Designing a minibinder for a MarR family regulator

The target is a MarR family winged helix-turn-helix transcriptional regulator from Liquorilactobacillus.

Target sequence: MSVYTTNRYFHQLYAWILQADGLTYLQYMVLLNVERQPNCSLADICQTLGLDNNTLTPVTQKLLQKEWLIKERSTADRRRWILKLTPMAVERFGKLRGQVEKLQTRLIGNSTSEFEHILRQSHALNQRLEEVLQQGELDGKSEN

Starting binder: GEEEKKEILFRAFLAYFIGYVNVRANVKDPKLKLELKEELAKEFISIAKKLDPDLAEKFKKVAEKDVDLAFPYLTYQMFKMNS

Predicted complex (target, then binder):
């Protein structure tokens, strides 16, 4: 199975889990950021995730419309708007995040021996990549 | 070429994401758990710098703030590369 096919299956699995709540993966990321970073603004999320305002504004507006998020003025700076999960979203997103993490664990998070094997393969891959990159082979293939 | 670099980057993502999930699931000591997650992030950054320096810098910034945001963010970036 190619890595491209594996990426498609991961995308499909996340889409299936998130579909019940009507969320895209980027919407999930915004909610996760708000859950983990209290009192953040949209600008803070843009900076943290390295995404521009044009990308995140429509995502955030949809989450406000669906009442996953609410905007409030910051108590520390009243010119600043912060985002919070609504009470419904705290419970609902907590369950959703748990389901996502449980699925990840069932699929790829197994016994200690599998963990050690994965780490050894990762190390071996890094060593092969270092060798190829030091020889300049990828740079030669990417240019005329 | 560029397609080969994307494939290698995705294979690295899978290896380190699998490691991250296993640390989250199997390591009980919170201090060790965080240290291992951060080590996996550093190793991924080392590879990514050579393949996609812009992604590597963005991932590094997220990981410095919160490694538990960084790996889901990396998943988003991998989806973007194939859309």

Nothing here was measured: every structure and every effect on binding is a computed prediction.

1. Problem: The binder's Val21, in helix 1, rests against target Gln104 and Ile108. Does binding survive Val21Arg intact? Solution: No, it is predicted to weaken, and the starting design remains the template. Arginine hydrogen-bonds to target Glu101, Gln104 and Thr105, but binder Arg24 loses Glu101. The two arginines may compete for one site.

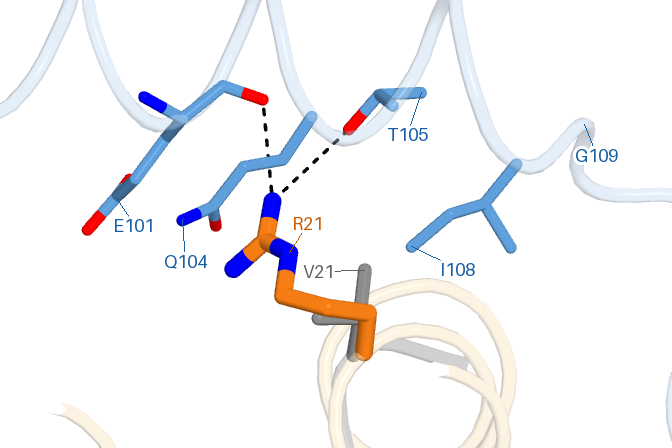
Val21Arg (old side chain gray, new orange) near target Glu101, Gln104, Thr105 and Ile108 (blue). Each close-up shows one of several predicted models, with close polar atoms joined by dashes; the description keeps to bonds found in a majority of the models.

2. Problem: Asn82, in binder helix 4, touches target Tyr4. Would Asn82Phe be preferred over the template? Solution: Yes, it is predicted to bind better and becomes the template. The ring reaches target Val3, Tyr4 and Asn7, probably burying more nonpolar surface.

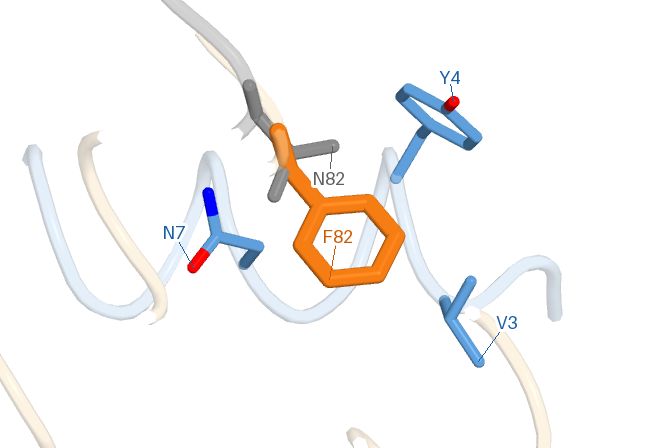
Asn82Phe with target Val3, Tyr4 and Asn7.

3. Problem: Leu69, in binder helix 4, lies against target Leu32, Asn33, Arg36 and Gln37. Does Leu69Arg favour binding or disfavour it? Solution: The model strongly disfavours it. Arginine hydrogen-bonds to Asn33 and Gln37, but gives up Leu32 and brings positive charge beside Arg36. Repulsion and lost hydrophobic contact likely outweigh the new bonds.

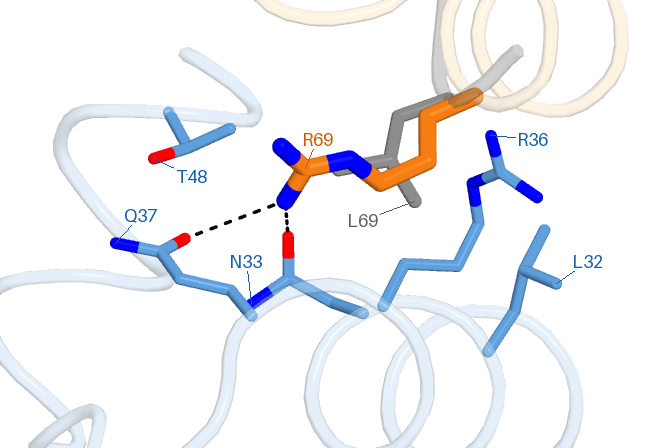
Leu69Arg with target Leu32, Asn33, Arg36 and Gln37.

4. Problem: Arg11, in binder helix 1, touches target Val3. Does Arg11Ile weaken or strengthen the grip? Solution: Neither; the predicted grip is essentially unchanged, so the template stays. Isoleucine meets target Leu125 instead, apparently an even trade.

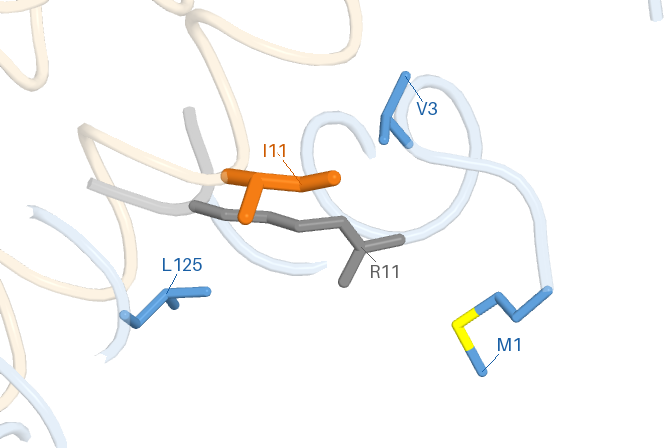
Arg11Ile with target Met1, Val3 and Leu125.

5. Problem: Met78, in binder helix 4, only grazes target Asn7. In the model, does Met78Leu tighten or loosen the complex? Solution: Neither, and methionine stays. Leucine makes equally little contact, so this side chain seems to contribute little directly.

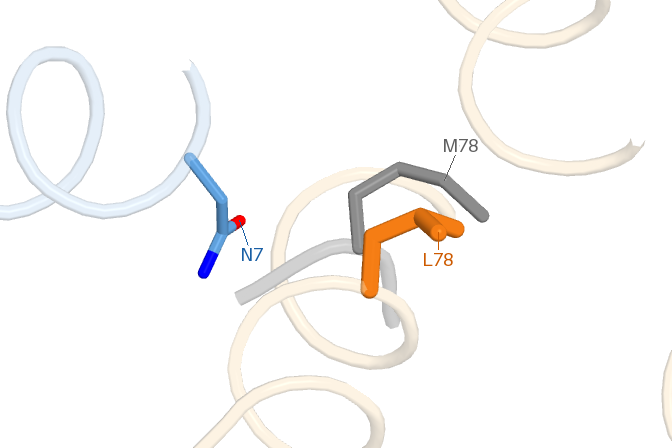
Met78Leu with target Asn7.

6. Problem: In the binder, Phe10 (helix 1) contacts target Val3, Thr6 and Asn7, Glu39 (helix 2) has no lasting partner, and Thr75 (helix 4) contacts target Tyr14 and Tyr25. Verdict on Phe10Tyr, Glu39Lys and Thr75Ile together? Solution: Beneficial in the prediction, and all three enter the template. Tyr10 keeps the ring contacts and adds hydrogen bonds to Asn7. Ile75 offers the same tyrosines a more hydrophobic surface, while Lys39 has no steady target contact. This round cannot apportion the credit.

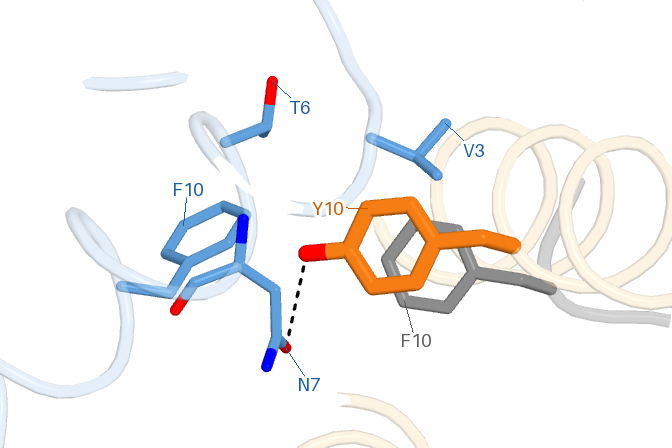
Phe10Tyr with target Val3, Thr6, Asn7 and Phe10.

7. Problem: The binder's Ile75 now sits against target Tyr14 and Tyr25. Does binding survive Ile75Val intact? Solution: Yes, predicted binding is about the same, and the template keeps isoleucine. Valine retains both tyrosines and also touches target Phe10, so either branched hydrophobic residue seems to serve.

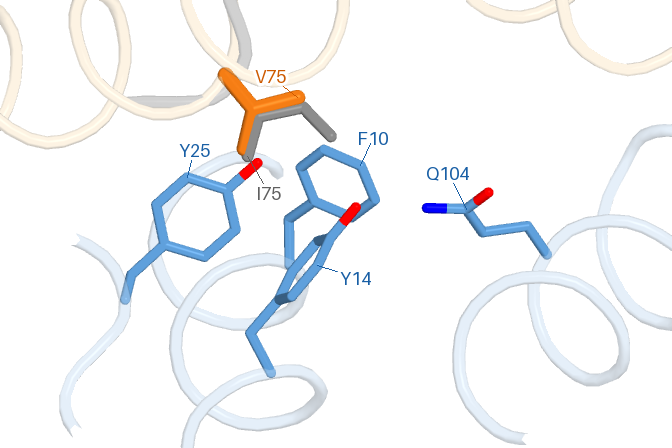
Ile75Val with target Phe10, Tyr14 and Tyr25.

8. Problem: In the binder, Ile18 (helix 1) contacts target Ile108 and Ile118, Tyr76 (helix 4) contacts Tyr25, Leu26, Met29 and Leu51, and Met78 hydrogen-bonds through its backbone to Asn7. Would a variant with Ile18Thr, Tyr76Phe and Met78Trp be preferred? Solution: No, the template is predicted to bind far better. Thr18 loses Ile118, Phe76 loses Met29, and Trp78 merely brushes Asn7, without the backbone bond. Reduced hydrophobic contact and tryptophan's bulk are both plausible causes, but no substitution is isolated.

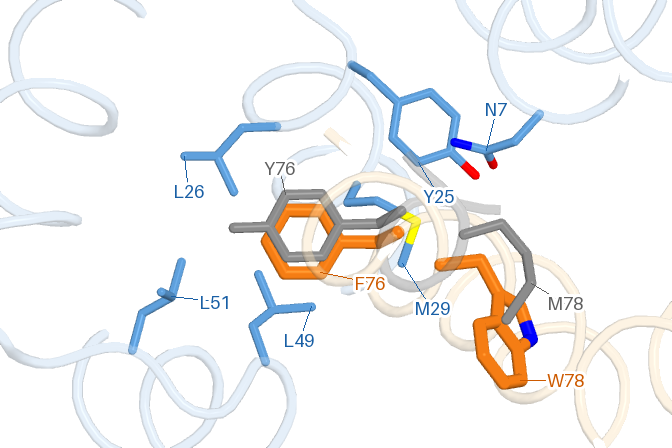
Tyr76Phe and Met78Trp with target Asn7, Tyr25, Leu26, Met29 and Leu51.

9. Problem: Phe79, in binder helix 4, nestles among target Phe10, His11, Tyr14 and Tyr25. Does Phe79Tyr favour binding or disfavour it? Solution: The prediction disfavours it. Tyrosine keeps only His11, suggesting that this aromatic pocket accommodates an added hydroxyl poorly.

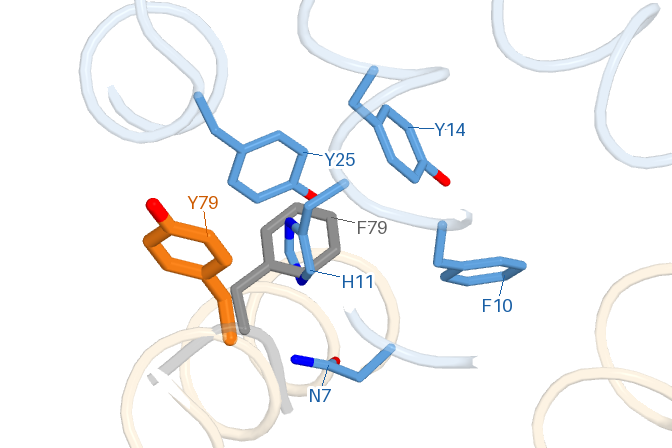
Phe79Tyr with target Phe10, His11, Tyr14 and Tyr25.

10. Problem: The binder's Tyr10 covers target Val3, Thr6 and Asn7 and hydrogen-bonds to Asn7. Does Tyr10Ile weaken or strengthen the grip? Solution: It weakens the predicted grip. Isoleucine touches only target Val3 and Tyr4, probably lacking the reach and the polar tip to engage Asn7.

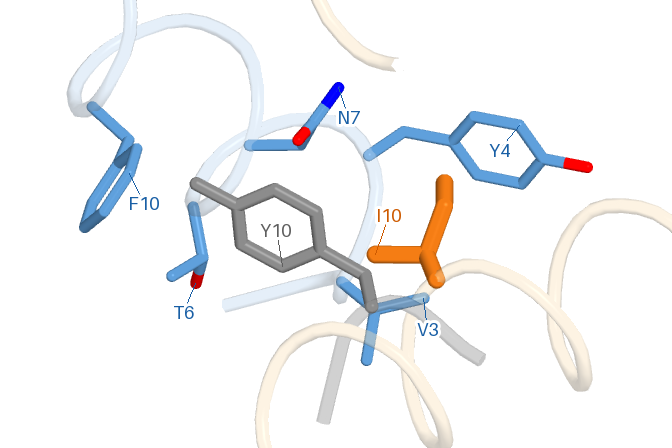
Tyr10Ile with target Val3, Tyr4, Thr6 and Asn7.

11. Problem: Ala25, in binder helix 1, just skims target Thr105. In the model, does Ala25Asn tighten or loosen the complex? Solution: It tightens the modelled complex and joins the template. Asparagine hydrogen-bonds to Thr105, likely helping by supplying a polar partner that alanine's methyl group cannot.

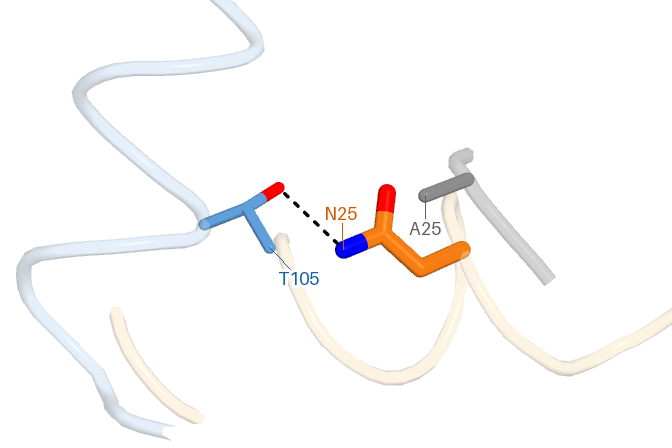
Ala25Asn with target Thr105.

12. Problem: Pro72, in binder helix 4, touches target Leu32 and makes a backbone hydrogen bond to Tyr25. Verdict on Pro72Met? Solution: Highly detrimental to predicted binding. Methionine keeps both interactions and adds target Met29 and Gln104, so its contacts do not explain the drop. Proline's compact, rigid ring may help position this helix.

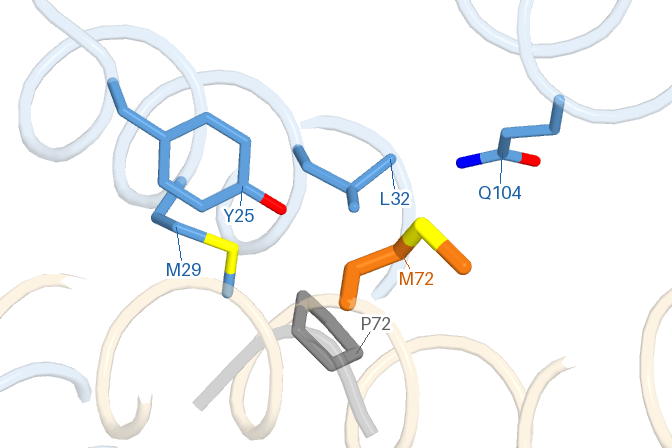
Pro72Met with target Tyr25, Met29, Leu32 and Gln104.

13. Problem: Phe17, in binder helix 1, contacts target Phe10, Gln104, Leu107 and Ile108. Does binding survive Phe17Ser intact? Solution: Yes, predicted binding is roughly unchanged, and the template stays. Serine retains only a faint contact with Ile108. The contacts do not explain this tolerance; a residue can touch a broad surface yet seem dispensable.

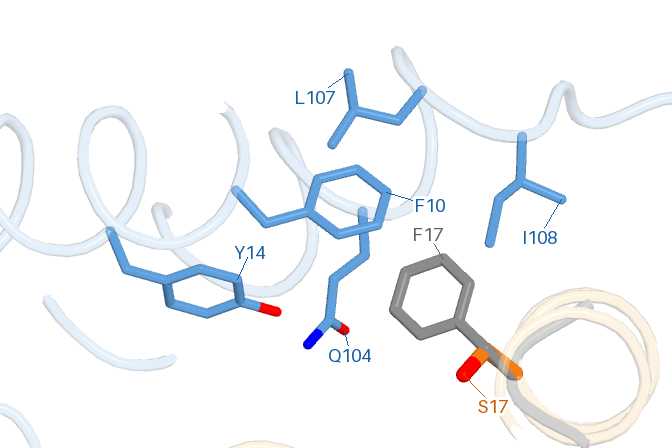
Phe17Ser with target Phe10, Gln104, Leu107 and Ile108.

14. Problem: In binder helix 1, Lys5 has no steady partner, Tyr10 contacts target Val3, Thr6 and Asn7, and Val21 contacts Gln104 and Ile108. Would a variant with Lys5Tyr, Tyr10Phe and Val21Met be preferred? Solution: No, the template is predicted to bind much better. Tyr5 hardly reaches target Leu129 and Leu133, Phe10 loses the hydrogen bond to Asn7, and Met21 keeps valine's partners. The missing hydroxyl fits rounds 6 and 10, and crowding at position 21 would fit round 1, but the causes remain entangled.

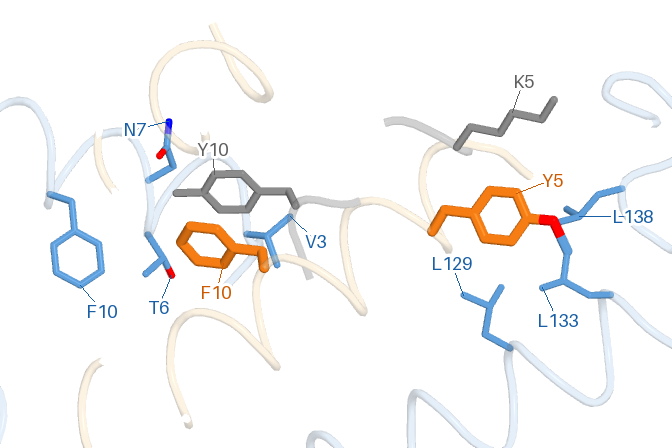
Tyr10Phe and Lys5Tyr with target Val3, Thr6, Asn7, Leu129 and Leu133.

15. Problem: Glu2, at the start of binder helix 1, makes no lasting target contact. Does Glu2Leu favour binding or disfavour it? Solution: Neither, the model suggests, and glutamate stays. Leucine finds no partner either, presumably because this position lies outside the interface.

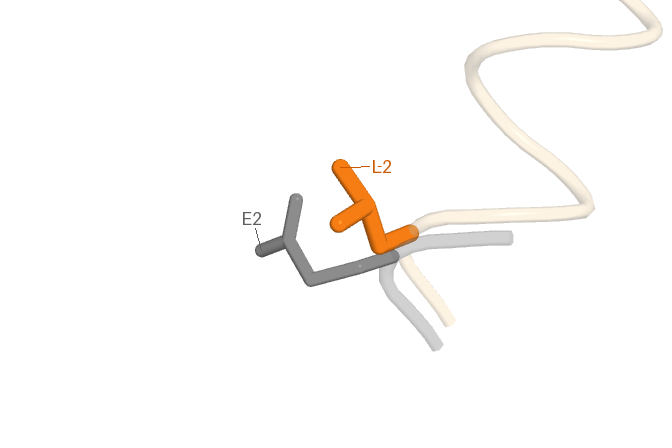
Glu2Leu, with no target residue close enough to be drawn.

16. Problem: Asn22, in binder helix 1, leans on target Phe115. Does Asn22Ser weaken or strengthen the grip? Solution: Neither; the computed grip is much the same, and asparagine stays. Serine still touches Phe115, so a smaller polar residue apparently suffices.

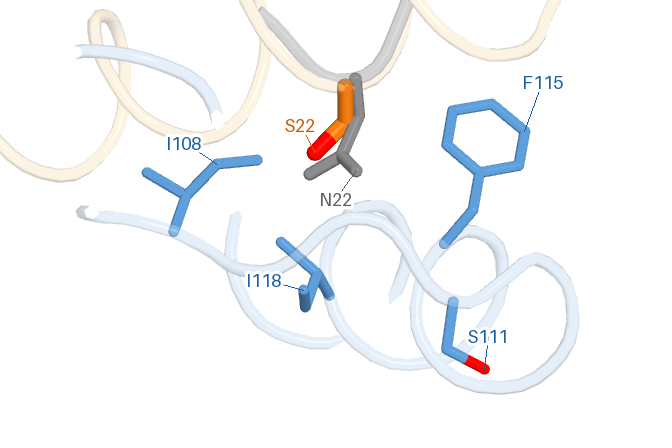
Asn22Ser with target Ile108, Ser111, Phe115 and Ile118.

17. Problem: The binder's Phe82 spans target Val3, Tyr4 and Asn7. In the model, does Phe82Asn tighten or loosen the complex? Solution: It loosens the modelled complex greatly. Asparagine touches Asn7 and hydrogen-bonds to the Tyr4 backbone, but loses the ring's contacts with Val3 and Tyr4. Together with round 2, this suggests that covering the patch matters more than that bond.

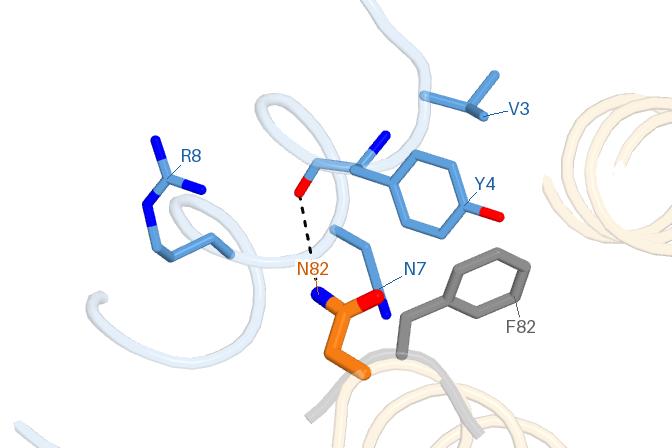
Phe82Asn with target Val3, Tyr4, Asn7 and Arg8.

The best design is the template from round 11, carrying Phe10Tyr, Ala25Asn, Glu39Lys, Thr75Ile and Asn82Phe. It is predicted to bind far better than the starting design, with a confidently modelled interface.

Final binder: GEEEKKEILYRAFLAYFIGYVNVRNNVKDPKLKLELKEKLAKEFISIAKKLDPDLAEKFKKVAEKDVDLAFPYLIYQMFKMFS

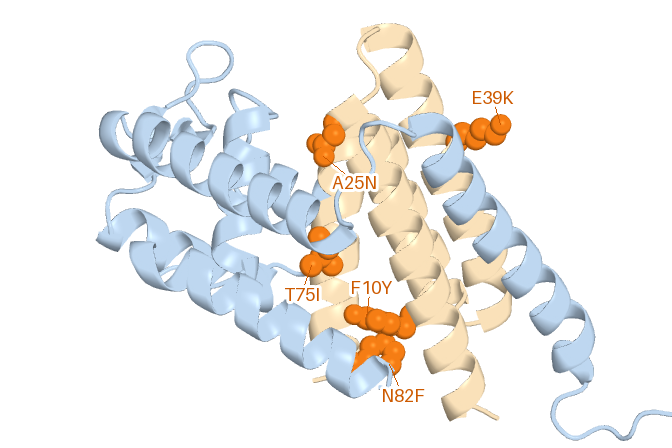
The final complex, with the target pale blue, the binder pale orange and side chains that differ from the start as orange spheres.

What does this target want from a binder? The predictions favour aromatic rings along its first helix: Phe82 over target Val3 and Tyr4, Tyr10 hydrogen-bonding to Asn7, and Phe79 in the pocket of target Phe10, His11, Tyr14 and Tyr25. On binder helix 4 they also favour Leu69, Pro72 and either isoleucine or valine at 75, with Asp66 and Asp68 forming salt bridges to target Arg36. On binder helix 1 they favour compact Val21 against target Ile108 and polar Asn25 facing Thr105. Binder Ile18 and Tyr76 look worth keeping, though neither was changed alone, while positions 2, 11, 17, 22 and 78 each tolerate the single substitution tried.

The predictions argue against positive charge beside target Arg36, arginine at binder position 21, methionine at 72, a hydroxyl on the ring at 79, and giving up the rings at 10 or 82.